# Substitutions in a minibinder against FlhE

The target is the flagellar protein FlhE from Enterobacterales.

Target sequence: MILPKLTAISLLLSPLLACAASGGGWNGYSVGGTLHMGKQELVSRPLQPNLPPHGRIHRIAWQITLLRPQPAGLKIKLCSQQRCLPLSSLSGRLEVHNTFLARGPFYFVYYVGTPGRLSNPMTVVKNELSITYKFE

Starting binder sequence: DVEERYLEFAERVLLRFPAAGESGPSLDELIRLVREMVEASDRGDREAFARAFRRFLEEARRLEAERRRRQ

Predicted starting complex, target first:
């Protein structure tokens, strides 16, 4: 059997060639901003591809980098087209189907339930998003 | 106190850059330098803070020049 060739094909992104026949992906990131007040939302700049894809979203991957440690009670959502998906962590991957159009735009929303001015404002120095989609 | 004002300035500079896409310049070095500033401030290393801030300004100027050339 041809196990070594299968391994080499894996490294040559054979699954990517199959995905290219059925879909694609894009990624981007921005500086997310600074949250100074609890019970108020911080909304990031929108992320979208340079060339809008035709397709349905299949998977998201995200990575959020904070300047200082995560405040207690931090809530995070990924939003597009008036719909939001809660994110349970600063980074992760989720398979999502038919929730969003793959073209975006997408933005992150941050919220901390503590009332009043935060003693240590929360700065999001980077919010990164990767979108995988399938053609329709 | 003074370092907090410099950190606020660095944050404002970071916010001036547009969202980075596949073809946009990386902001990773700017972000690393701001984190270095915070770490230096937390340990009281004023010289390390000043060095990181200076490098931050240099990198910001480099990225601004690069953006203008790409237009």
């Amino acid at each position: 059997m041809i196990l070594p060739k299968l391994t080499a094909i894996s490294l040559l992104l054979s699954p990517l060639l199959a995905c290219a026949a059925s879909g694609g992906g894009w990624n981007g990131y921005s500086v997310g901003g600074t949250l100074h007040m609890g019970k108020q939302e911080l909304v990031s700049r929108p992320l979208q591809p340079n060339l809008p894809p035709h397709g349905r979203i299949h998977r998201i991957a995200w990575q959020i980098t904070l300047l200082r440690p995560q405040p207690a009670g931090l809530k995070i959502k990924l939003c597009s087209q008036q719909r939001c998906l809660p994110l349970s962590s600063l980074s992760g991957r989720l398979e999502v189907h038919n929730t969003f159009l793959a073209r975006g735009p997408f933005y992150f929303v941050y919220y901390v339930g503590t009332p009043g001015r935060l003693s240590n404002p929360m700065t999001v120095v980077k919010n990164e998003l990767s979108i995988t989609y399938k053609f329709e | 106190d003074v370092e907090e004002r410099y950190l606020e300035f660095a944050e404002r500079v970071l916010l001036r850059f547009p969202a980075a896409g596949e073809s946009g310049p990386s902001l990773d070095e700017l972000i690393r330098l701001v984190r270095e500033m915070v770490e230096a401030s937390d340990r009281g290393d004023r010289e390390a803070f000043a060095r990181a801030f200076r490098r931050f300004l240099e990198e910001a100027r480099r990225l601004e020049a690069e953006r203008r050339r790409r237009q």

Every structure and binding effect described here is a computer prediction, not a measurement.

## L7I/S26A

Q: What happens when binder Leu7 in helix 1 becomes its isomer isoleucine, and Ser26 in helix 2 loses its hydroxyl?

A: The mutant ranks about level with the starting design, which remains the baseline. Leu7 only grazes target Arg68, as Ser26 does target Tyr29, so there may be little to lose. The mutant's own placement is uncertain.

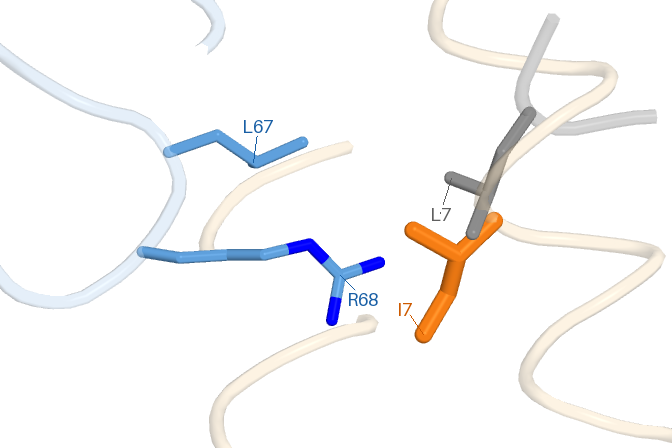
L7I near target Leu67 and Arg68, with the old side chain in gray, the new one in orange and target residues in blue. These views use one predicted model apiece and draw its polar contacts as dashes; only those that persist from model to model count as bonds in the text.

## E4Q/F17I

Q: How does the binder fare when helix 1 trades Glu4 for neutral glutamine and Phe17 for isoleucine?

A: Computed binding hardly moves, and the baseline stays. Position 4 loses its salt bridge to target Arg68, and position 17 its backbone hydrogen bond to target Arg45. Binder Leu14 and Ala20 also lose contacts, but a new hydrogen bond from binder Arg35 to the backbone of target Leu66 may compensate.

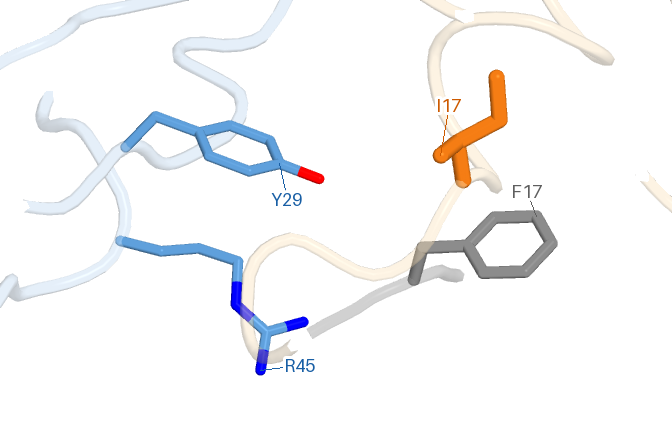
F17I with target Tyr29 and Arg45.

## L27F/D28R/I31V/R62A

Q: Helix 2 gains a ring at 27, reverses its charge at 28 and shrinks at 31, while Arg62 in helix 3 becomes alanine. What follows?

A: This mutant ranks lower and is dropped. In the baseline, Leu27 touches target Tyr29, Ile31 rests against target Val125 and Lys126, and Asp28 pairs with that lysine. Arg62 has no lasting contact. Arginine at 28 could repel the lysine, but with four substitutions and no reliable pose, the cause stays open.

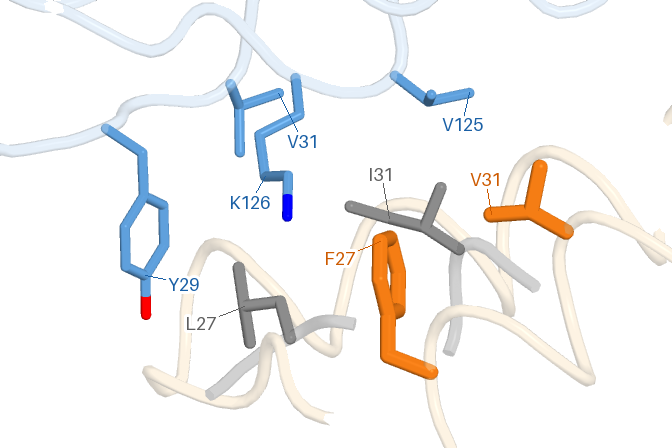
I31V and L27F with target Tyr29, Val31, Val125 and Lys126.

## E11K/L15F

Q: What comes of reversing the charge at 11 and placing an aromatic ring at 15, both in helix 1?

A: Computed binding goes up, and this mutant becomes the baseline. Phe15 keeps leucine's contacts with target Val31 and Arg45 and extends over Gly32, Gly33 and Thr123. Glycines leave the backbone exposed, which can suit a flat ring. Lys11 retains glutamate's hydrogen bond to target Thr123 but loses the one to Thr34, and binder Ala19 now meets target Ser30. Broader packing is a plausible cause, though neither substitution is tested alone.

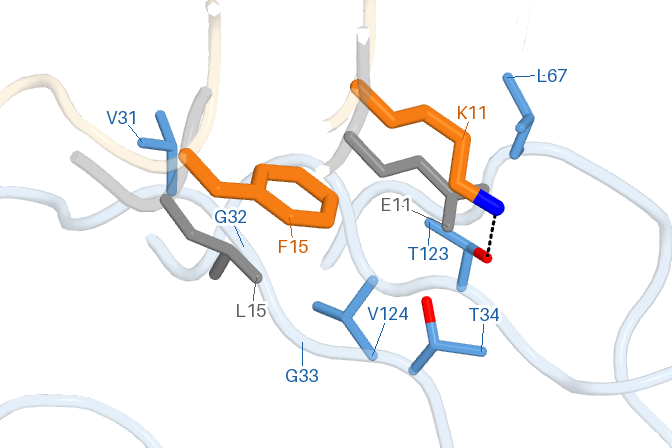
L15F and E11K with target residues including Val31, Gly32, Gly33 and Thr123.

## R35D

Q: What if Arg35 in helix 2 becomes a short, acidic aspartate?

A: The design ranks lower, so Arg35 stays. Its long side chain lies along target Thr65 and Leu67, whereas aspartate scarcely reaches Leu67. Lost packing, or the reversed charge, appears to outweigh new hydrogen bonds from binder Ser26 and Asp28 to target Tyr29.

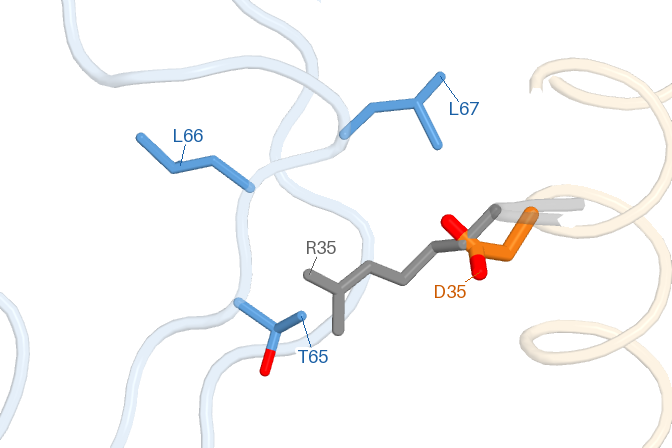
R35D beside target Thr65, Leu66 and Leu67.

## P18V/E22D/L27N/D42L

Q: Where does a mutant land with valine for Pro18 in helix 1, a shorter acid at loop position 22, and Asn27 and Leu42 in helix 2?

A: It ranks below the baseline and is set aside. Pro18 and Glu22 make only glancing contacts beforehand. Leu27, however, sits against target Tyr29 and Val31, and Asp42 forms a salt bridge with target Arg68. Polar asparagine and uncharged leucine seem poorly suited to those roles, although no dependable pose confirms this.

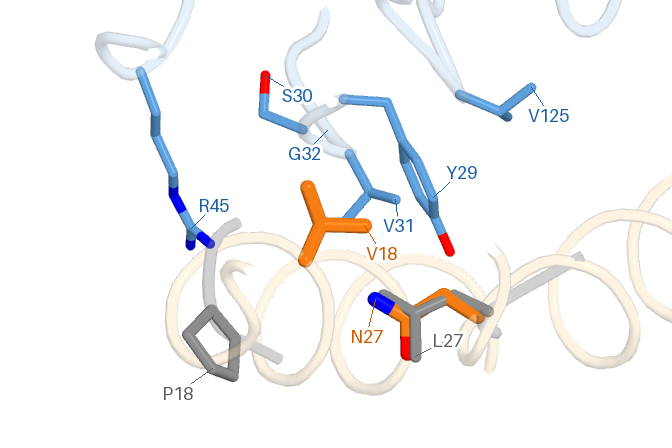
P18V and L27N, with the mutant laid onto the earlier design's pose, near target Tyr29, Val31 and Arg45.

## P18T/E22H/S26N/R35F

Q: How about threonine at 18 and histidine at 22, together with Asn26 and Phe35 in helix 2?

A: Computed binding drops sharply, and the baseline holds. Of the replaced residues, only Arg35 has substantial contacts, with target Thr65 and Leu67. A rigid ring may fit there less easily than a flexible chain, but the mutant cannot be placed reliably, and any of the four could contribute.

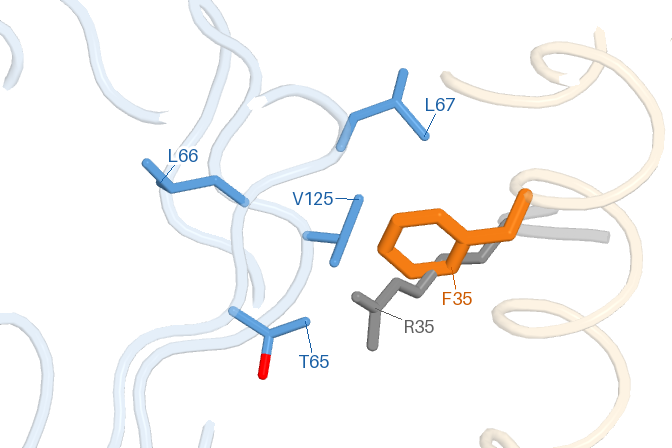
R35F with target Thr65, Leu66, Leu67 and Val125.

## F15V/I31F

Q: What is the effect of a smaller hydrophobic residue at binder position 15 and a larger one at 31?

A: The mutant ranks far lower and is discarded. Its pose is unresolved. Valine probably covers less of target Val31, Gly32, Gly33 and Thr123 than Phe15 does, while Phe31 may crowd the spot where isoleucine meets target Val125 and Lys126.

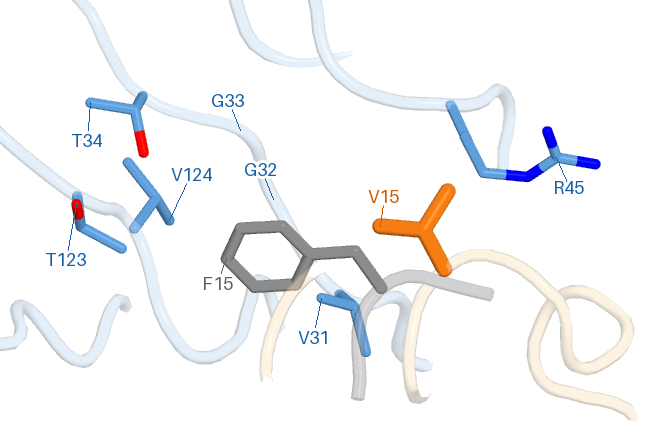
F15V with target residues including Val31, Gly32, Gly33 and Thr123.

## A20L/L27F/I31V/V38H

Q: Suppose Ala20 in helix 1 grows to leucine, while helix 2 takes Phe27, Val31 and His38. What then?

A: Computed binding goes down, so none is kept. The binder shifts, and Leu20 loses alanine's packing and backbone hydrogen bond with target Tyr29. Position 27 moves from target Tyr29 and Val31 to Val125, binder Val31 makes only faint contacts, and His38 keeps target Arg68 but loses Leu67. The losses are too widespread to assign to one substitution.

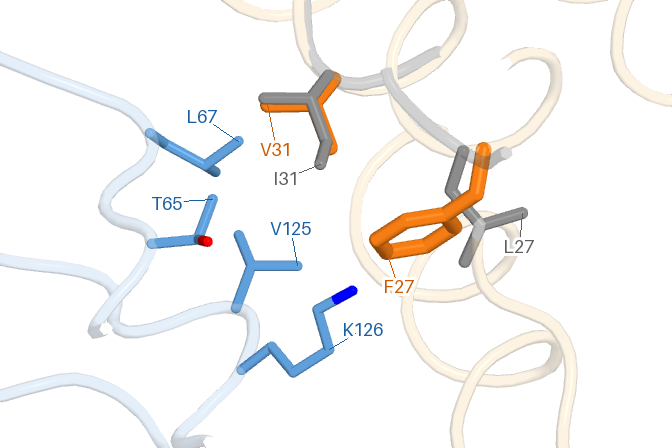
I31V and L27F, with the old binder laid onto the new pose, near target Thr65, Leu67, Val125 and Lys126.

## F15K/A20L/L27F/I31V

Q: And if the same substitutions at 20, 27 and 31 accompany lysine at 15?

A: This combination ranks far below the baseline, which is retained. No trustworthy pose emerges. Removing the ring that spans target Val31 through Gly33 may compound the packing losses seen in the previous mutant.

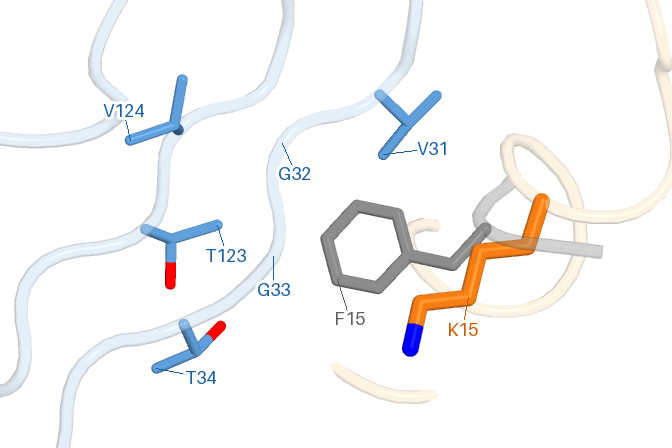
F15K with target residues including Val31, Gly32, Gly33 and Thr123.

## F15L/E22I

Q: What results from restoring leucine at 15 while making loop position 22 hydrophobic?

A: The rank falls, and the baseline is unchanged. In a shifted pose, Leu15 meets target Val125 instead of the broader patch under Phe15. Ile22 gains a backbone hydrogen bond to target Tyr29, but binder Lys11 and Phe17 lose theirs to target Thr123 and Arg45, respectively. The ring may help in this setting, though E22I clouds the comparison.

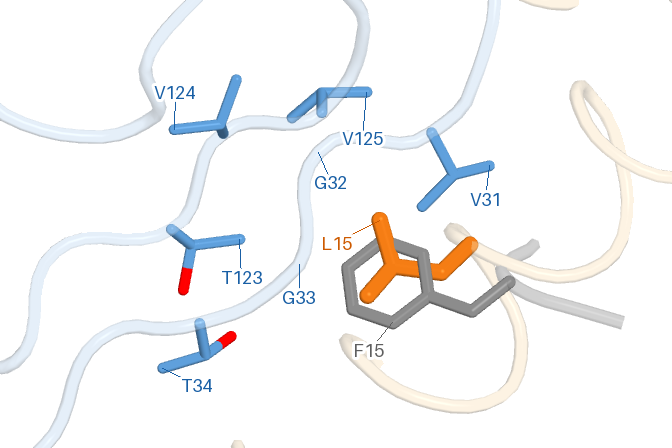
F15L with target residues including Val31, Thr123 and Val125.

## F17V/S23A

Q: How does the binder respond when Phe17 in helix 1 shrinks to valine and loop residue Ser23 becomes alanine?

A: Its computed binding decreases, and both substitutions are left behind. Alanine cannot make a side-chain hydrogen bond, so Ser23's link to target Asn50 may be lost, as may Phe17's backbone bond to target Arg45. The modelled pose is too uncertain to tell.

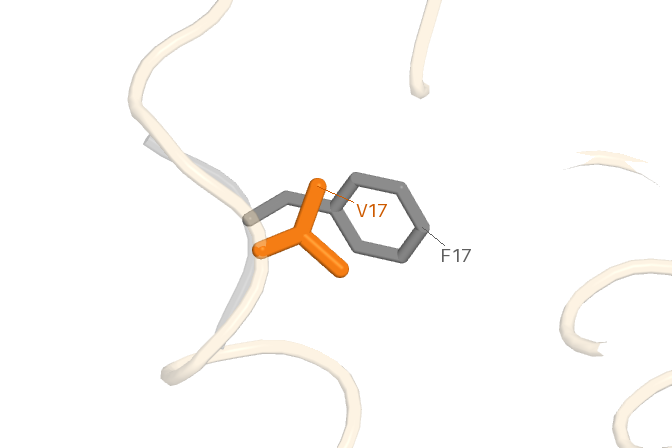
F17V, with no target residue close enough to be drawn.

## S23D

Q: What does aspartate alone do at that loop position?

A: The ranking is essentially unchanged, and Ser23 stays. Aspartate also hydrogen-bonds to target Asn50, suggesting that either small polar residue serves and the charge adds little.

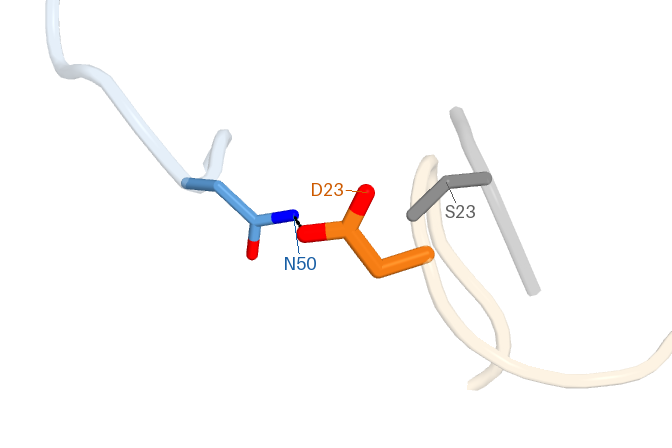
S23D beside target Asn50.

## P18V

Q: What happens when valine replaces Pro18 in helix 1, with nothing else changed?

A: Computed binding rises greatly, making this the new baseline. Proline merely brushes target Arg45, whereas valine nestles against target Tyr29, Val31 and Lys126. The binder shifts: its Leu14 moves from target Val31 to Val125, and its Gly21 and Glu22 gain backbone hydrogen bonds to target Tyr29. Phe15 gives up target Gly32 and Arg45.

Valine probably helps by adding nonpolar packing and lifting proline's backbone constraint. It also appears in an earlier, lower-ranking mutant, where the accompanying substitutions evidently mask its benefit.

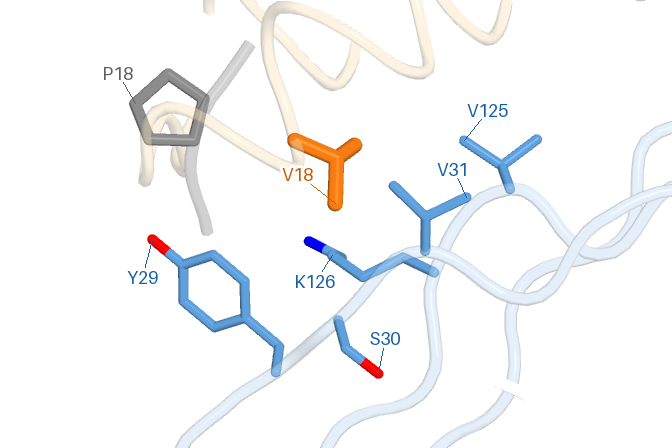
P18V, with the old binder laid onto the new pose, near target Tyr29, Val31, Val125 and Lys126.

## F15H/V18A

Q: Where does helix 1 stand with a more polar ring at 15 and alanine at 18?

A: The mutant ranks much lower and is not carried forward. Alanine likely cannot fill valine's place among target Tyr29, Val31 and Lys126, and histidine may alter the contacts with target Val31, Gly33 and Thr123. Without a credible pose, both remain inferences.

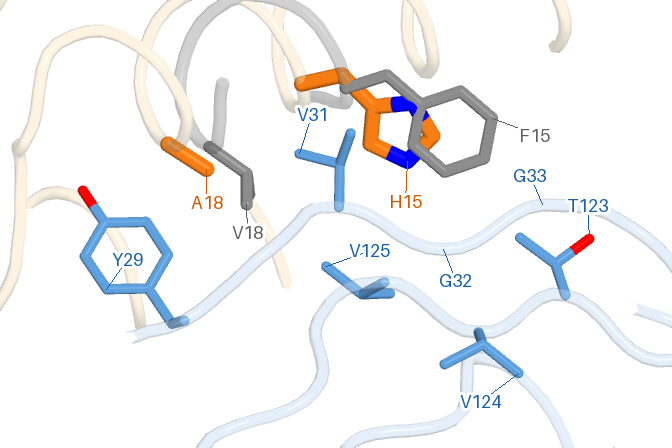
F15H and V18A with target residues including Tyr29, Val31, Gly33 and Thr123.

## F15D/A19E/I31T/V34A

Q: What about acids at 15 and 19 in helix 1, plus smaller residues at 31 and 34 in helix 2?

A: Computed binding is about the same, so the baseline stands. Asp15 keeps only target Val31, while Thr31 and Ala34 loosen the packing against target Thr65, Val125 and Leu67. Glu19, unlike alanine, lies firmly against target Val31 and forms a salt bridge with Arg45, possibly offsetting those losses. With Val18 present, this combination manages without a ring at 15.

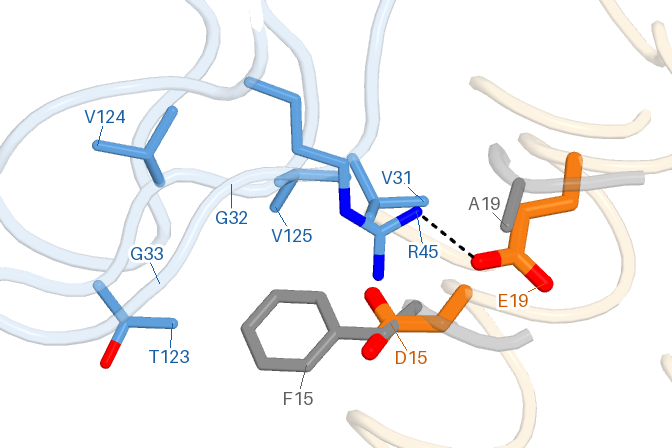
F15D and A19E with target residues including Val31, Arg45 and Thr123.

## F15I/R35Q/V38Y/E59D

Q: How does isoleucine at 15 combine with Gln35 and Tyr38 in helix 2 and Asp59 in helix 3?

A: The mutant ranks higher and becomes the baseline. Tyr38 spans target Leu67 and Arg68, where valine reaches only Arg68. Gln35 preserves arginine's contact with target Leu67 and its hydrogen bond to the Leu66 backbone, suggesting that reach matters more than positive charge. Ile15 touches only target Val31, and position 59 stays off the interface. Binder Asp28 regains its salt bridge to target Lys126, while Lys11 loses its hydrogen bond to target Thr123. Tyrosine's wider coverage may help, but its share is not isolated.

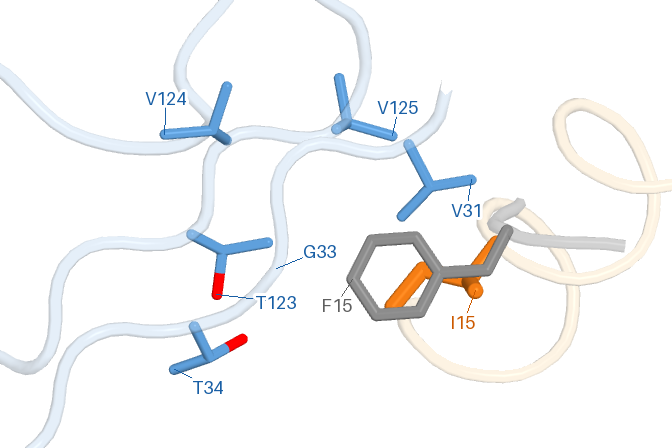
F15I with target residues including Val31, Gly33 and Thr123.

## E11K/L15I/P18V/R35Q/V38Y/E59D

The best design overall carries these six substitutions. It ranks far higher than the start and has a confidently predicted interface.

Final binder sequence: DVEERYLEFAKRVLIRFVAAGESGPSLDELIRLVQEMYEASDRGDREAFARAFRRFLEDARRLEAERRRRQ

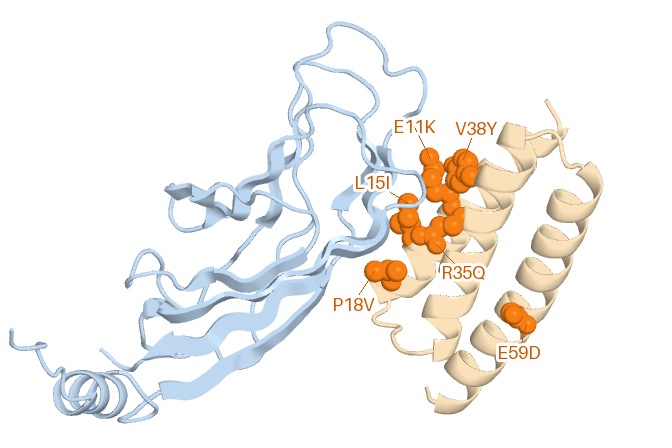
The whole final complex, with the target in pale blue, the binder in pale orange and side chains that differ from the start as orange spheres.

## What FlhE wants from a binder

The predictions favor nonpolar coverage of target Tyr29, Val31 and Val125 by binder helix 1. Valine at 18 has the clearest support, with Leu14 and Ile15 alongside and the loop backbone hydrogen-bonding to target Tyr29. Position 15 depends on context: phenylalanine and isoleucine both appear in improved designs, and aspartate is tolerated in one combination.

On helix 2, they favor hydrophobic Ile31 and Val34 against target Thr65, Val125 and Leu67, a long hydrogen-bond donor at 35, and possibly a broad ring at 38. Binder Asp28 and Asp42 complement target Lys126 and Arg68.

The predictions argue most directly against proline at 18 and aspartate at 35. Every mutant replacing binder Leu27, Asp28 or Asp42 also ranks lower, though always with other substitutions present, so the case for keeping those residues is less certain.